# Tuning an antibody against a Marinobacter antirestriction protein

The starting design is an antibody Fv whose heavy chain (HC) lies mainly against the helices of an antirestriction protein from Marinobacter, while its light chain (LC) reaches across the neighbouring strands. All structures and binding effects described here come from computation, not measurement.

Target sequence: MSATAPCLSSAPASVFKFRKAAFPDYLSAYRAEIEQTVFSVMAEWQPQFRGAQWLYLATNSAGFFMEPVINERLKLFNPRNLVAVRADATTAGMALSLVAFTRLGCFTGDPVFYTAYNRLWLDAMDSANANDIKRLIA

Starting design: VH: EVQLQQSGPELVKPGASVKISCKASGYLFIFYYMNWMKQSPEKSLEWIGEIYPNFGKTTDNQKFKAKATLTVDKSSSTAYMQLKSLTSEDSAVYYCARLPLHYWGQGTSVTVSS VL: DIVLTQSPASLAVSLGQRATISCRASESRSENADFALQWYQQKPGQPPKVLIYAASNLLSGVPARFSGSGSGTDFSLNIHPVEEDDIAMYFCQQSVSEPYTFGGGTKLEIK

The predicted pose of the binder on its target:
């Protein structure tokens, strides 16, 4: 009987930190607005970016973010704070999503975006690239 | 426009404490880190730490962890830094700022005289 | 901590000539080190004012005679031609790794 994957006794938390998920129910009323805002922030940070597939991801602290499906690092520039970062897709996705929640929170006044921001922020600041995310969103 | 207004100069005795304020306007205070810097005449600028007003969470330069306490009042959009157990080495100009770029307070001079 | 070493500590330059200020980091810590390197100008009684962000990008409104370059651990600020308004202290600053640190400063004077 070949082992078809006994779970290793400990995998690094970073290996299992994020997983594909459905769009979360508590944000579902704003799905179109969230997606459009994420795409708008990406267009600001990388004007040459052309359409890609996007993943919905869940985090350990019940955070949600959208991640572009890409196989290269992105050179991002936030023109509002003049920060540039060379980022992988996950770092980009978390930063884009945090900014989207900030903008939608301000625009709508709905506290659900404060909840979404705070949940994602906890895992983003625990990530290996936390400083890059912090710089982008600052 | 973004403005950071700091409290006025402080003249204090050794062993005392001082609390410096930094009132922010022109932006969404709770979503941006507030940074604090020290500049003494014989030294370069030193980063003391930062606070995220939304949660009150701080990241401190270990050098200043026992000296400085960072807090915020979200309702007044005001950040505070308390310096305690003052000595002559704490005499400096202290700045609040939104880093990395260009929104700095005007500075608060603290003079510790024996 | 990343130590930023500026040289020279003091520099006297004739009007119209070139001033070059060096900033060397003790380590880079990240491929984004150049994007997190700033140059500040500070005049007496004033807070620092950013000139250059991301090692080489001129902030809007800063005269074109200022330029920045470098990557990894070696960075420089160049002023050409030097004008009387450029008398100030100059600092490099990194935000790639906490604690954020500043260079020791360079005093520019006109001789």
């Amino acid at each position: 009987m070949s082992a078809t994957a006994p779970c290793l006794s400990s995998a690094p938390a970073s290996v299992f930190k994020f997983r594909k998920a459905a769009f979360p129910d508590y944000l579902s009323a704003y799905r179109a607005e969230i997606e459009q805002t994420v795409f708008s922030v990406m267009a600001e940070w990388q004007p040459q970016f052309r359409g890609a597939q996007w993943l919905y991801l869940a985090t350990n602290s019940a955070g949600f973010f959208m991640e572009p499906v890409i196989n290269e690092r992105l050179k991002l520039f936030n023109p509002r704070n003049l920060v540039a970062v060379r980022a992988d897709a996950t770092t980009a996705g978390m930063a884009l999503s945090l900014v989207a929640f900030t903008r939608l929170g301000c625009f709508t006044g709905d506290p659900v975006f404060y909840t979404a921001y705070n949940r994602l922020w906890l895992d983003a600041m625990d990530s290996a690239n936390a400083n890059d995310i912090k710089r982008l969103i600052a | 426009e973004v403005q950071l207004q700091q409290s006025g100069p402080e003249l204090v005795k050794p062993g005392a404490s001082v609390k410096i304020s930094c009132k922010a306007s022109g932006y969404l205070f709770i979503f941006y880190y507030m940074n604090w810097m020290k500049q003494s005449p014989e030294k370069s600028l030193e980063w003391i730490g930062e606070i995220y007003p939304n949660f009150g969470k701080t990241t401190d330069n270990q050098k200043f962890k026992a000296k400085a306490t960072l807090t915020v009042d979200k309702s007044s959009s005001t950040a505070y830094m308390q310096l305690k157990s003052l000595t002559s080495e704490d005499s400096a100009v202290y700045y609040c700022a939104r880093l990395p770029l260009h929104y700095w307070g005007q500075g608060t001079s603290v003079t510790v005289s024996s | 901590d990343i130590v930023l070493t500026q040289s020279p500590a003091s520099l006297a330059v004739s009007l119209g000539q070139r001033a070059t200020i060096s900033c060397r980091a003790s380590e880079s810590r990240s491929e984004n080190a150049d994007f997190a390197l700033q140059w500040y100008q500070q005049k007496p009684g004033q807070p620092p004012k950013v000139l250059i962000y991301a090692a080489s990008n001129l902030l809007s409104g800063v005269p074109a005679r200022f330029s920045g370059s470098g990557s990894g651990t070696d960075f420089s600020l160049n002023i050409h031609p030097v004008e009387e308004d450029d008398i100030a202290m100059y600092f490099c600053q990194q935000s790639v790794s906490e604690p954020y640190t500043f260079g020791g400063g360079t005093k520019l004077e006109i001789k």

Numbering is sequential along each chain. Antibody residues carry an HC or LC label, and unlabelled residues belong to the target.

LC E31 and LC D34 form salt bridges with R73 and R86 respectively, while HC E50 and LC E98 pair with K134. LC N32 and LC F35 lie along the strand around V85, and HC Y52 and HC F55 rest against W121. Each mutant is built from and compared with the reference, the best design so far.

## 1. LC E31->Y + LC Y53->I

Is this pair of swaps favourable for binding the target?

Prediction: No, it is strongly unfavourable. In the reference, LC E31 pairs with R73 and makes a backbone hydrogen bond to R86, while the framework residue LC Y53 covers F77 and L82. The mutant cannot be placed reliably, so its contacts are unknown. Losing either the negative charge or the broad ring could contribute.

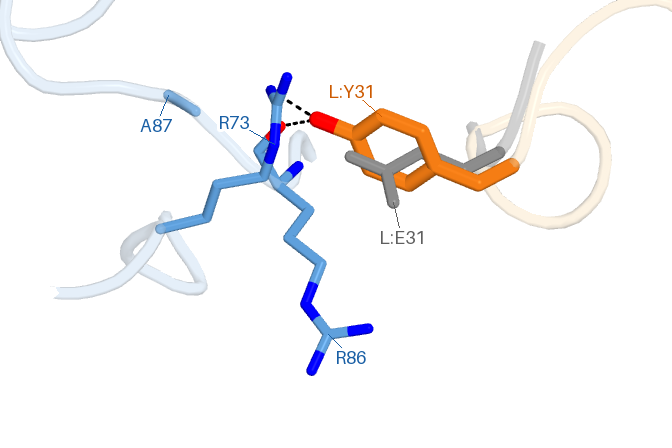
LC E31->Y beside target R73, R86 and A87, with the old side chain gray, the new one orange and target residues blue. Each close-up shows one of several predicted models, with close polar atoms joined by dashes; the description keeps to bonds found in a majority of the models.

## 2. HC L28->H + LC Y100->H

Do these swaps give a gain in affinity?

Prediction: No, computed affinity falls sharply. HC L28 rests on C106 in the reference, and LC Y100 only grazes N131 and K134. Histidine would offer less nonpolar surface at either site, but without a dependable model of the complex the cause remains open.

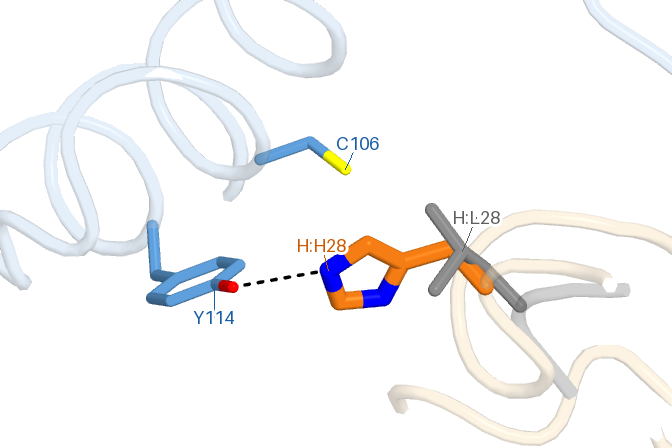
HC L28->H with target C106 and Y114.

## 3. HC F31->L + HC L99->F + LC F35->L

Does this mutant bind more strongly than the reference?

Prediction: Yes, stronger binding is expected. In CDR-H3, HC L99 scarcely reaches A138, whereas phenylalanine lies against K134, R135 and A138, plausibly filling spare room. LC L35 gives up K75 but holds A84, V85 and R86, and HC L31 only brushes T102 where the old ring met T102 and Y117. No swap can be credited alone, and all three enter the reference.

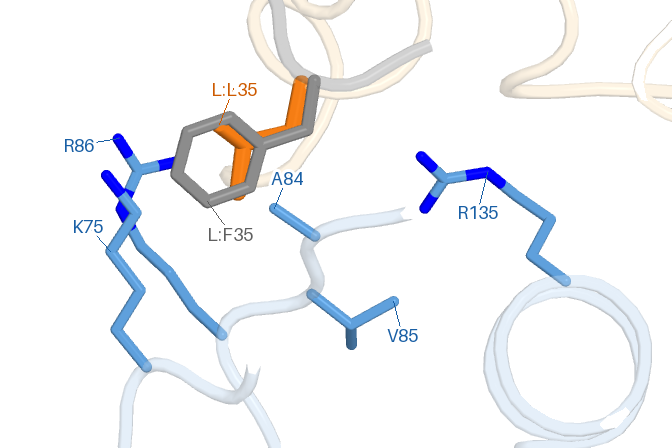
LC F35->L among target K75, A84, V85, R86 and R135.

## 4. HC H102->Y + LC L59->F

Would you call this change favourable for binding?

Prediction: Yes, it is favourable. Tyrosine at HC 102 keeps the histidine's contact with L82 and adds a hydrogen bond to that residue's backbone. LC F59, in CDR-L2, also settles against L82, which the leucine hardly reaches. Enclosing this hydrophobic strand residue more fully may explain the gain, and both swaps carry forward.

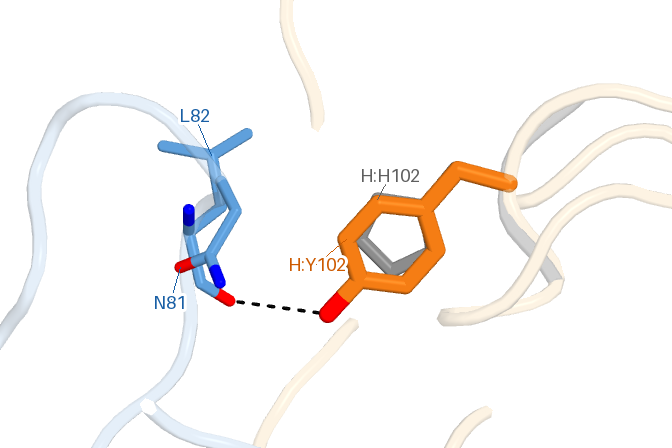
HC H102->Y next to target N81 and L82.

## 5. LC E31->W + LC L35->F

Is this a gain-of-affinity mutant?

Prediction: No, modelled affinity is greatly reduced. LC W31 still touches R73 and keeps the backbone hydrogen bond to R86, but it cannot form the glutamate's salt bridge. Restoring LC F35 recovers contact with K75, while LC A36 parts from R135. The missing charge is a plausible cost, though the swaps are not separated.

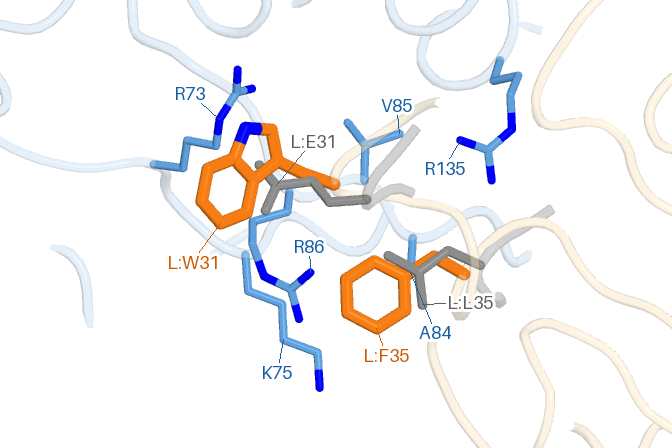
LC E31->W + LC L35->F with target R73, K75, A84, V85, R86 and R135.

## 6. HC Y52->F + LC L35->V

Do these swaps bring about stronger binding than the reference shows?

Prediction: No, predicted binding is much weaker. HC F52 stays against W121 but lacks the hydroxyl that bonds to Y117. The shorter LC V35 keeps A84 and loses V85 and R86, and its neighbours LC N32 and LC A36 also shed packing contacts. This suggests that CDR-L1 sits less snugly.

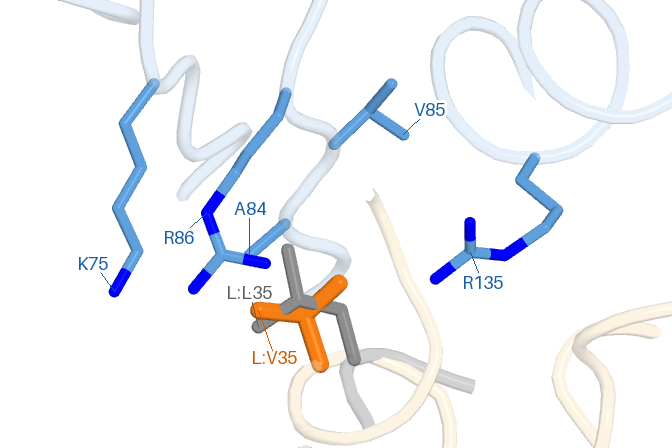
LC L35->V with target K75, A84, V85, R86 and R135.

## 7. LC N32->H + LC F59->W

Is this combination favourable for binding?

Prediction: No, it is highly unfavourable. The small amide of LC N32 fits against V85 and R86, bonding to the R86 backbone and to D132. Histidine bonds to R86 but loses V85 and D132. Since LC W59 still covers L82, the swap at LC 32 looks the likelier cause.

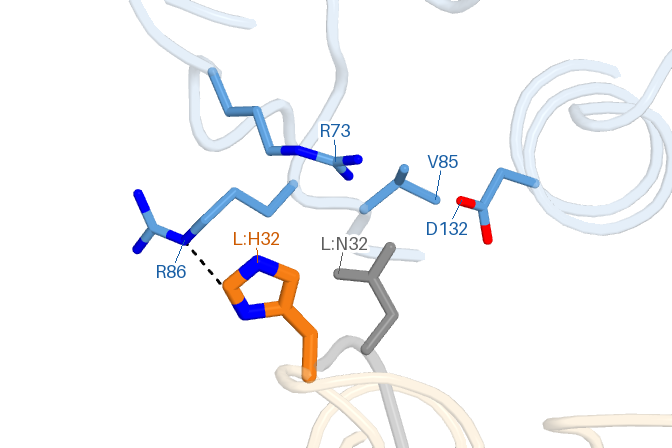
LC N32->H near target R73, V85, R86 and D132.

## 8. HC Y32->N + LC S95->T

Does affinity rise with these swaps?

Prediction: Yes, computed affinity improves. HC N32 largely gives up the tyrosine's contact with A138, and LC T95 makes the same backbone hydrogen bond to N131 as serine does. Elsewhere, HC Y52 gains a hydrogen bond to W121, while HC K57 leaves W121 and HC P100 leaves V83. These contacts do not clearly explain the improvement. Both swaps join the reference.

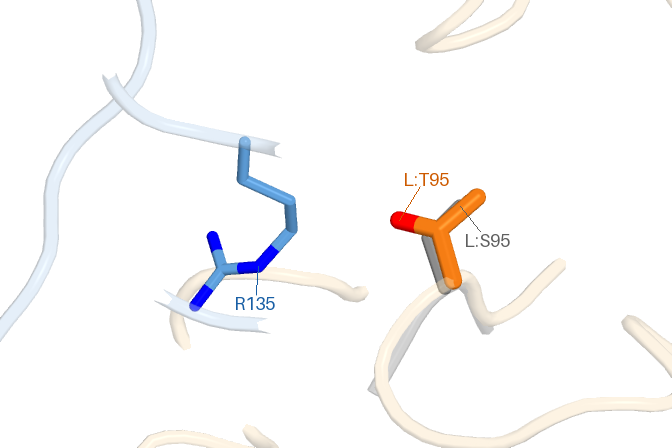
LC S95->T with target R135.

## 9. HC E50->W + HC N54->T + LC S97->H

Does stronger binding result from this combination?

Prediction: No, binding is expected to weaken greatly. Tryptophan at HC 50 touches K134 but forfeits the salt bridge. Threonine at HC 54 loses the asparagine's hydrogen bonds to Y114 and N118 and finds no lasting partner. LC 97 only skims N131 with either side chain, so the lost polar contacts in CDR-H2 probably matter more.

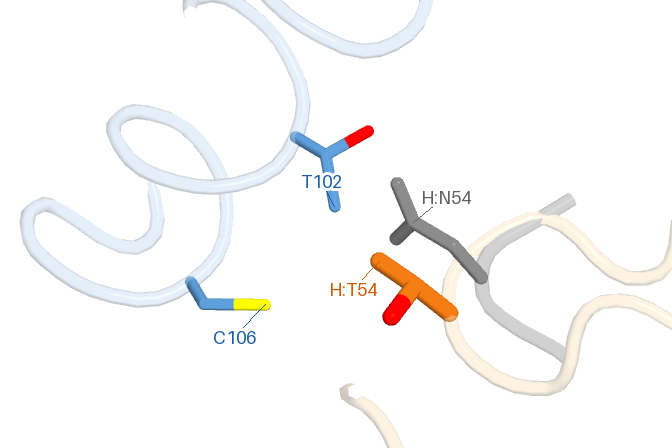
HC N54->T with target T102 and C106, the old binder laid onto the new pose.

## 10. HC Y52->T + LC L35->A

Are these swaps favourable for binding the target?

Prediction: No, they are very unfavourable. HC Y52 bonds to Y117 and W121 and leans on the latter, whereas threonine hardly reaches W121. LC A35 retains A84 and gains a backbone hydrogen bond to R135 but, like valine, misses V85 and R86. Both replacements seem too short for their sites.

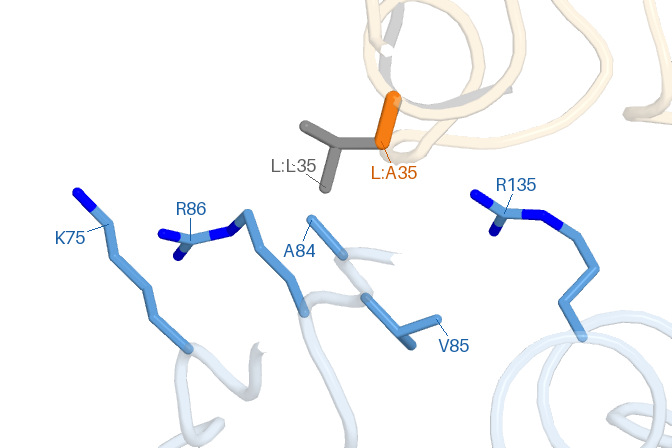
LC L35->A with target K75, A84, V85, R86 and R135.

## 11. HC Y52->F + HC F55->L

Is this a gain-of-affinity pair?

Prediction: No, modelled affinity is essentially unchanged, and the reference stays. HC F52 loses the hydrogen bonds to Y117 and W121, and HC L55 loses contact with N118, yet both still press on W121. Hydrophobic cover there may matter more than the hydroxyl. This also points toward LC L35->V as the main problem in mutant 6, although the backgrounds differ.

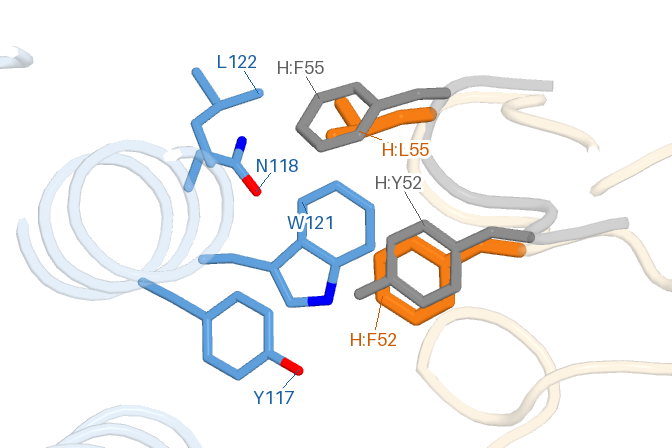
HC Y52->F + HC F55->L beside target Y117, N118, W121 and L122.

## 12. HC F55->V + LC N32->Y

Does this mutant hold the target more tightly than the reference?

Prediction: No, predicted binding is far weaker. LC Y32 bonds to R73 instead of D132 and the R86 backbone, and LC E31 loses its salt bridge to R73. The bulky ring appears to upset this polar network. HC V55 keeps W121 but loses N118, which may add to the cost.

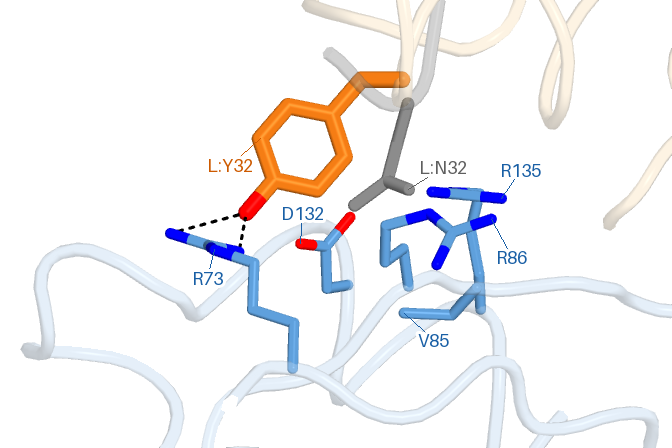
LC N32->Y among target R73, V85, R86, D132 and R135.

## 13. HC F55->I + HC Y102->V

Could you say whether this change favours binding?

Prediction: It is unfavourable. HC V102 makes no lasting contact, giving up the tyrosine's packing against L82 and its bond to that backbone. HC I55 keeps W121 but not N118, and nearby HC Y52 loses its hydrogen bonds. Mutant 11 tolerates similar CDR-H2 losses, so the shorter reach at HC 102 is the likelier explanation.

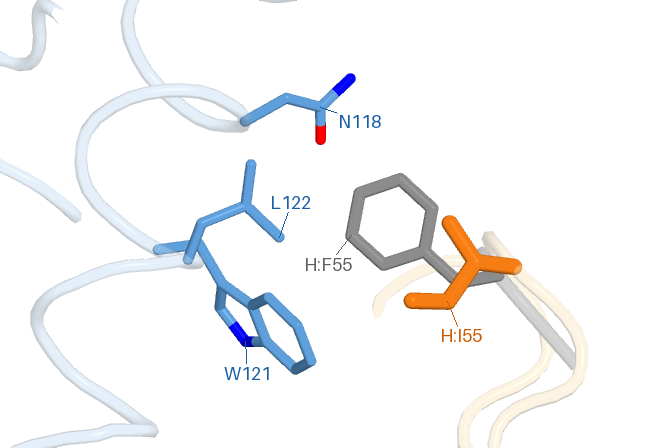
HC F55->I with target N118, W121 and L122.

## 14. LC N32->D + LC Y53->Q

Do these swaps increase affinity?

Prediction: No, computed affinity drops steeply. LC D32 gains salt bridges with R73 and R86 but loses the bonds to D132 and the R86 backbone. Unlike asparagine, a charged aspartate side chain cannot donate hydrogen bonds, and it may repel D132. LC Q53 bonds to the L82 backbone but loses the ring's contact with F77, so either swap could be responsible.

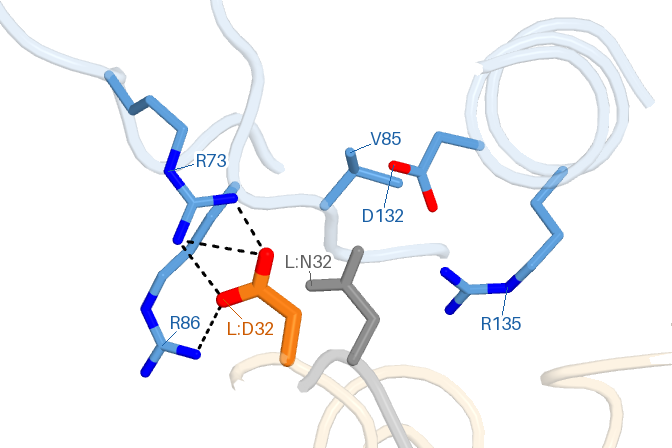
LC N32->D with target R73, V85, R86, D132 and R135.

## 15. HC Y33->F + LC V96->A

Does this pair bring about stronger binding?

Prediction: No, expected binding roughly matches the reference, which is retained. HC F33 meets W121 and K134 just as tyrosine does, suggesting that the ring does the work. LC A96 loses the backbone hydrogen bond to N131 with no evident net penalty.

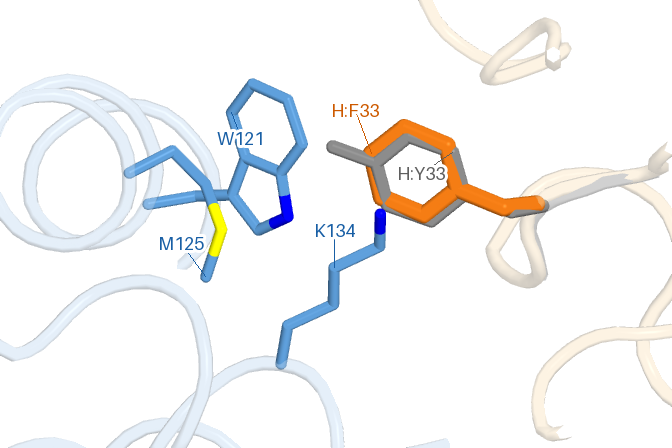
HC Y33->F beside target W121, M125 and K134.

## The best design and what the target wants

The best design combines mutants 3, 4 and 8: HC F31->L + HC Y32->N + HC L99->F + HC H102->Y + LC F35->L + LC L59->F + LC S95->T. It is predicted to bind far better than the start, and its interface is modelled with confidence.

Final design: VH: EVQLQQSGPELVKPGASVKISCKASGYLFILNYMNWMKQSPEKSLEWIGEIYPNFGKTTDNQKFKAKATLTVDKSSSTAYMQLKSLTSEDSAVYYCARFPLYYWGQGTSVTVSS VL: DIVLTQSPASLAVSLGQRATISCRASESRSENADLALQWYQQKPGQPPKVLIYAASNLFSGVPARFSGSGSGTDFSLNIHPVEEDDIAMYFCQQTVSEPYTFGGGTKLEIK

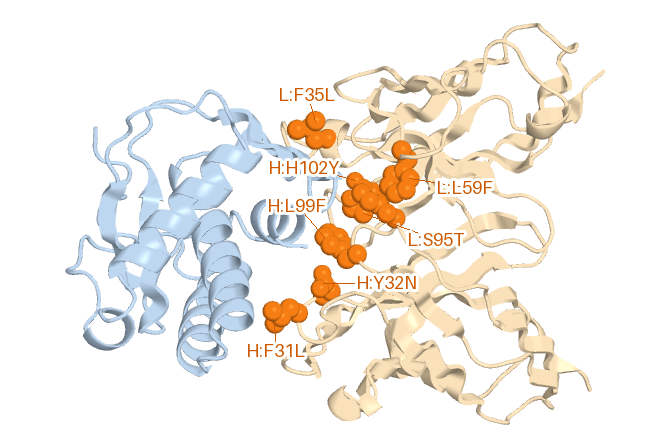
The whole final complex, with the target pale blue, the binder pale orange and side chains that differ from the start as orange spheres.

Because every mutant combines swaps, preferences at single positions are inferences. Along the target's strands, the predictions favour acidic LC E31 and LC D34 facing R73 and R86, asparagine at LC 32 linking the R86 backbone to D132, and leucine at LC 35. Around L82, they favour aromatic rings at HC 102, LC 53 and LC 59.

On the helices, the favoured design surrounds K134 with acidic HC E50 and LC E98 and with rings at HC 33 and HC 99. It covers W121 with a ring at HC 52 and phenylalanine at HC 55, where leucine also appears acceptable, and keeps the amide of HC N54 for Y114 and N118. The hydroxyls at HC 33 and HC 52 seem dispensable.

The predictions argue against trading the salt-bridging glutamates for aromatics, replacing LC N32 with a ring or an acid, and shortening LC L35, HC Y52 or HC Y102 until they no longer reach their packing partners.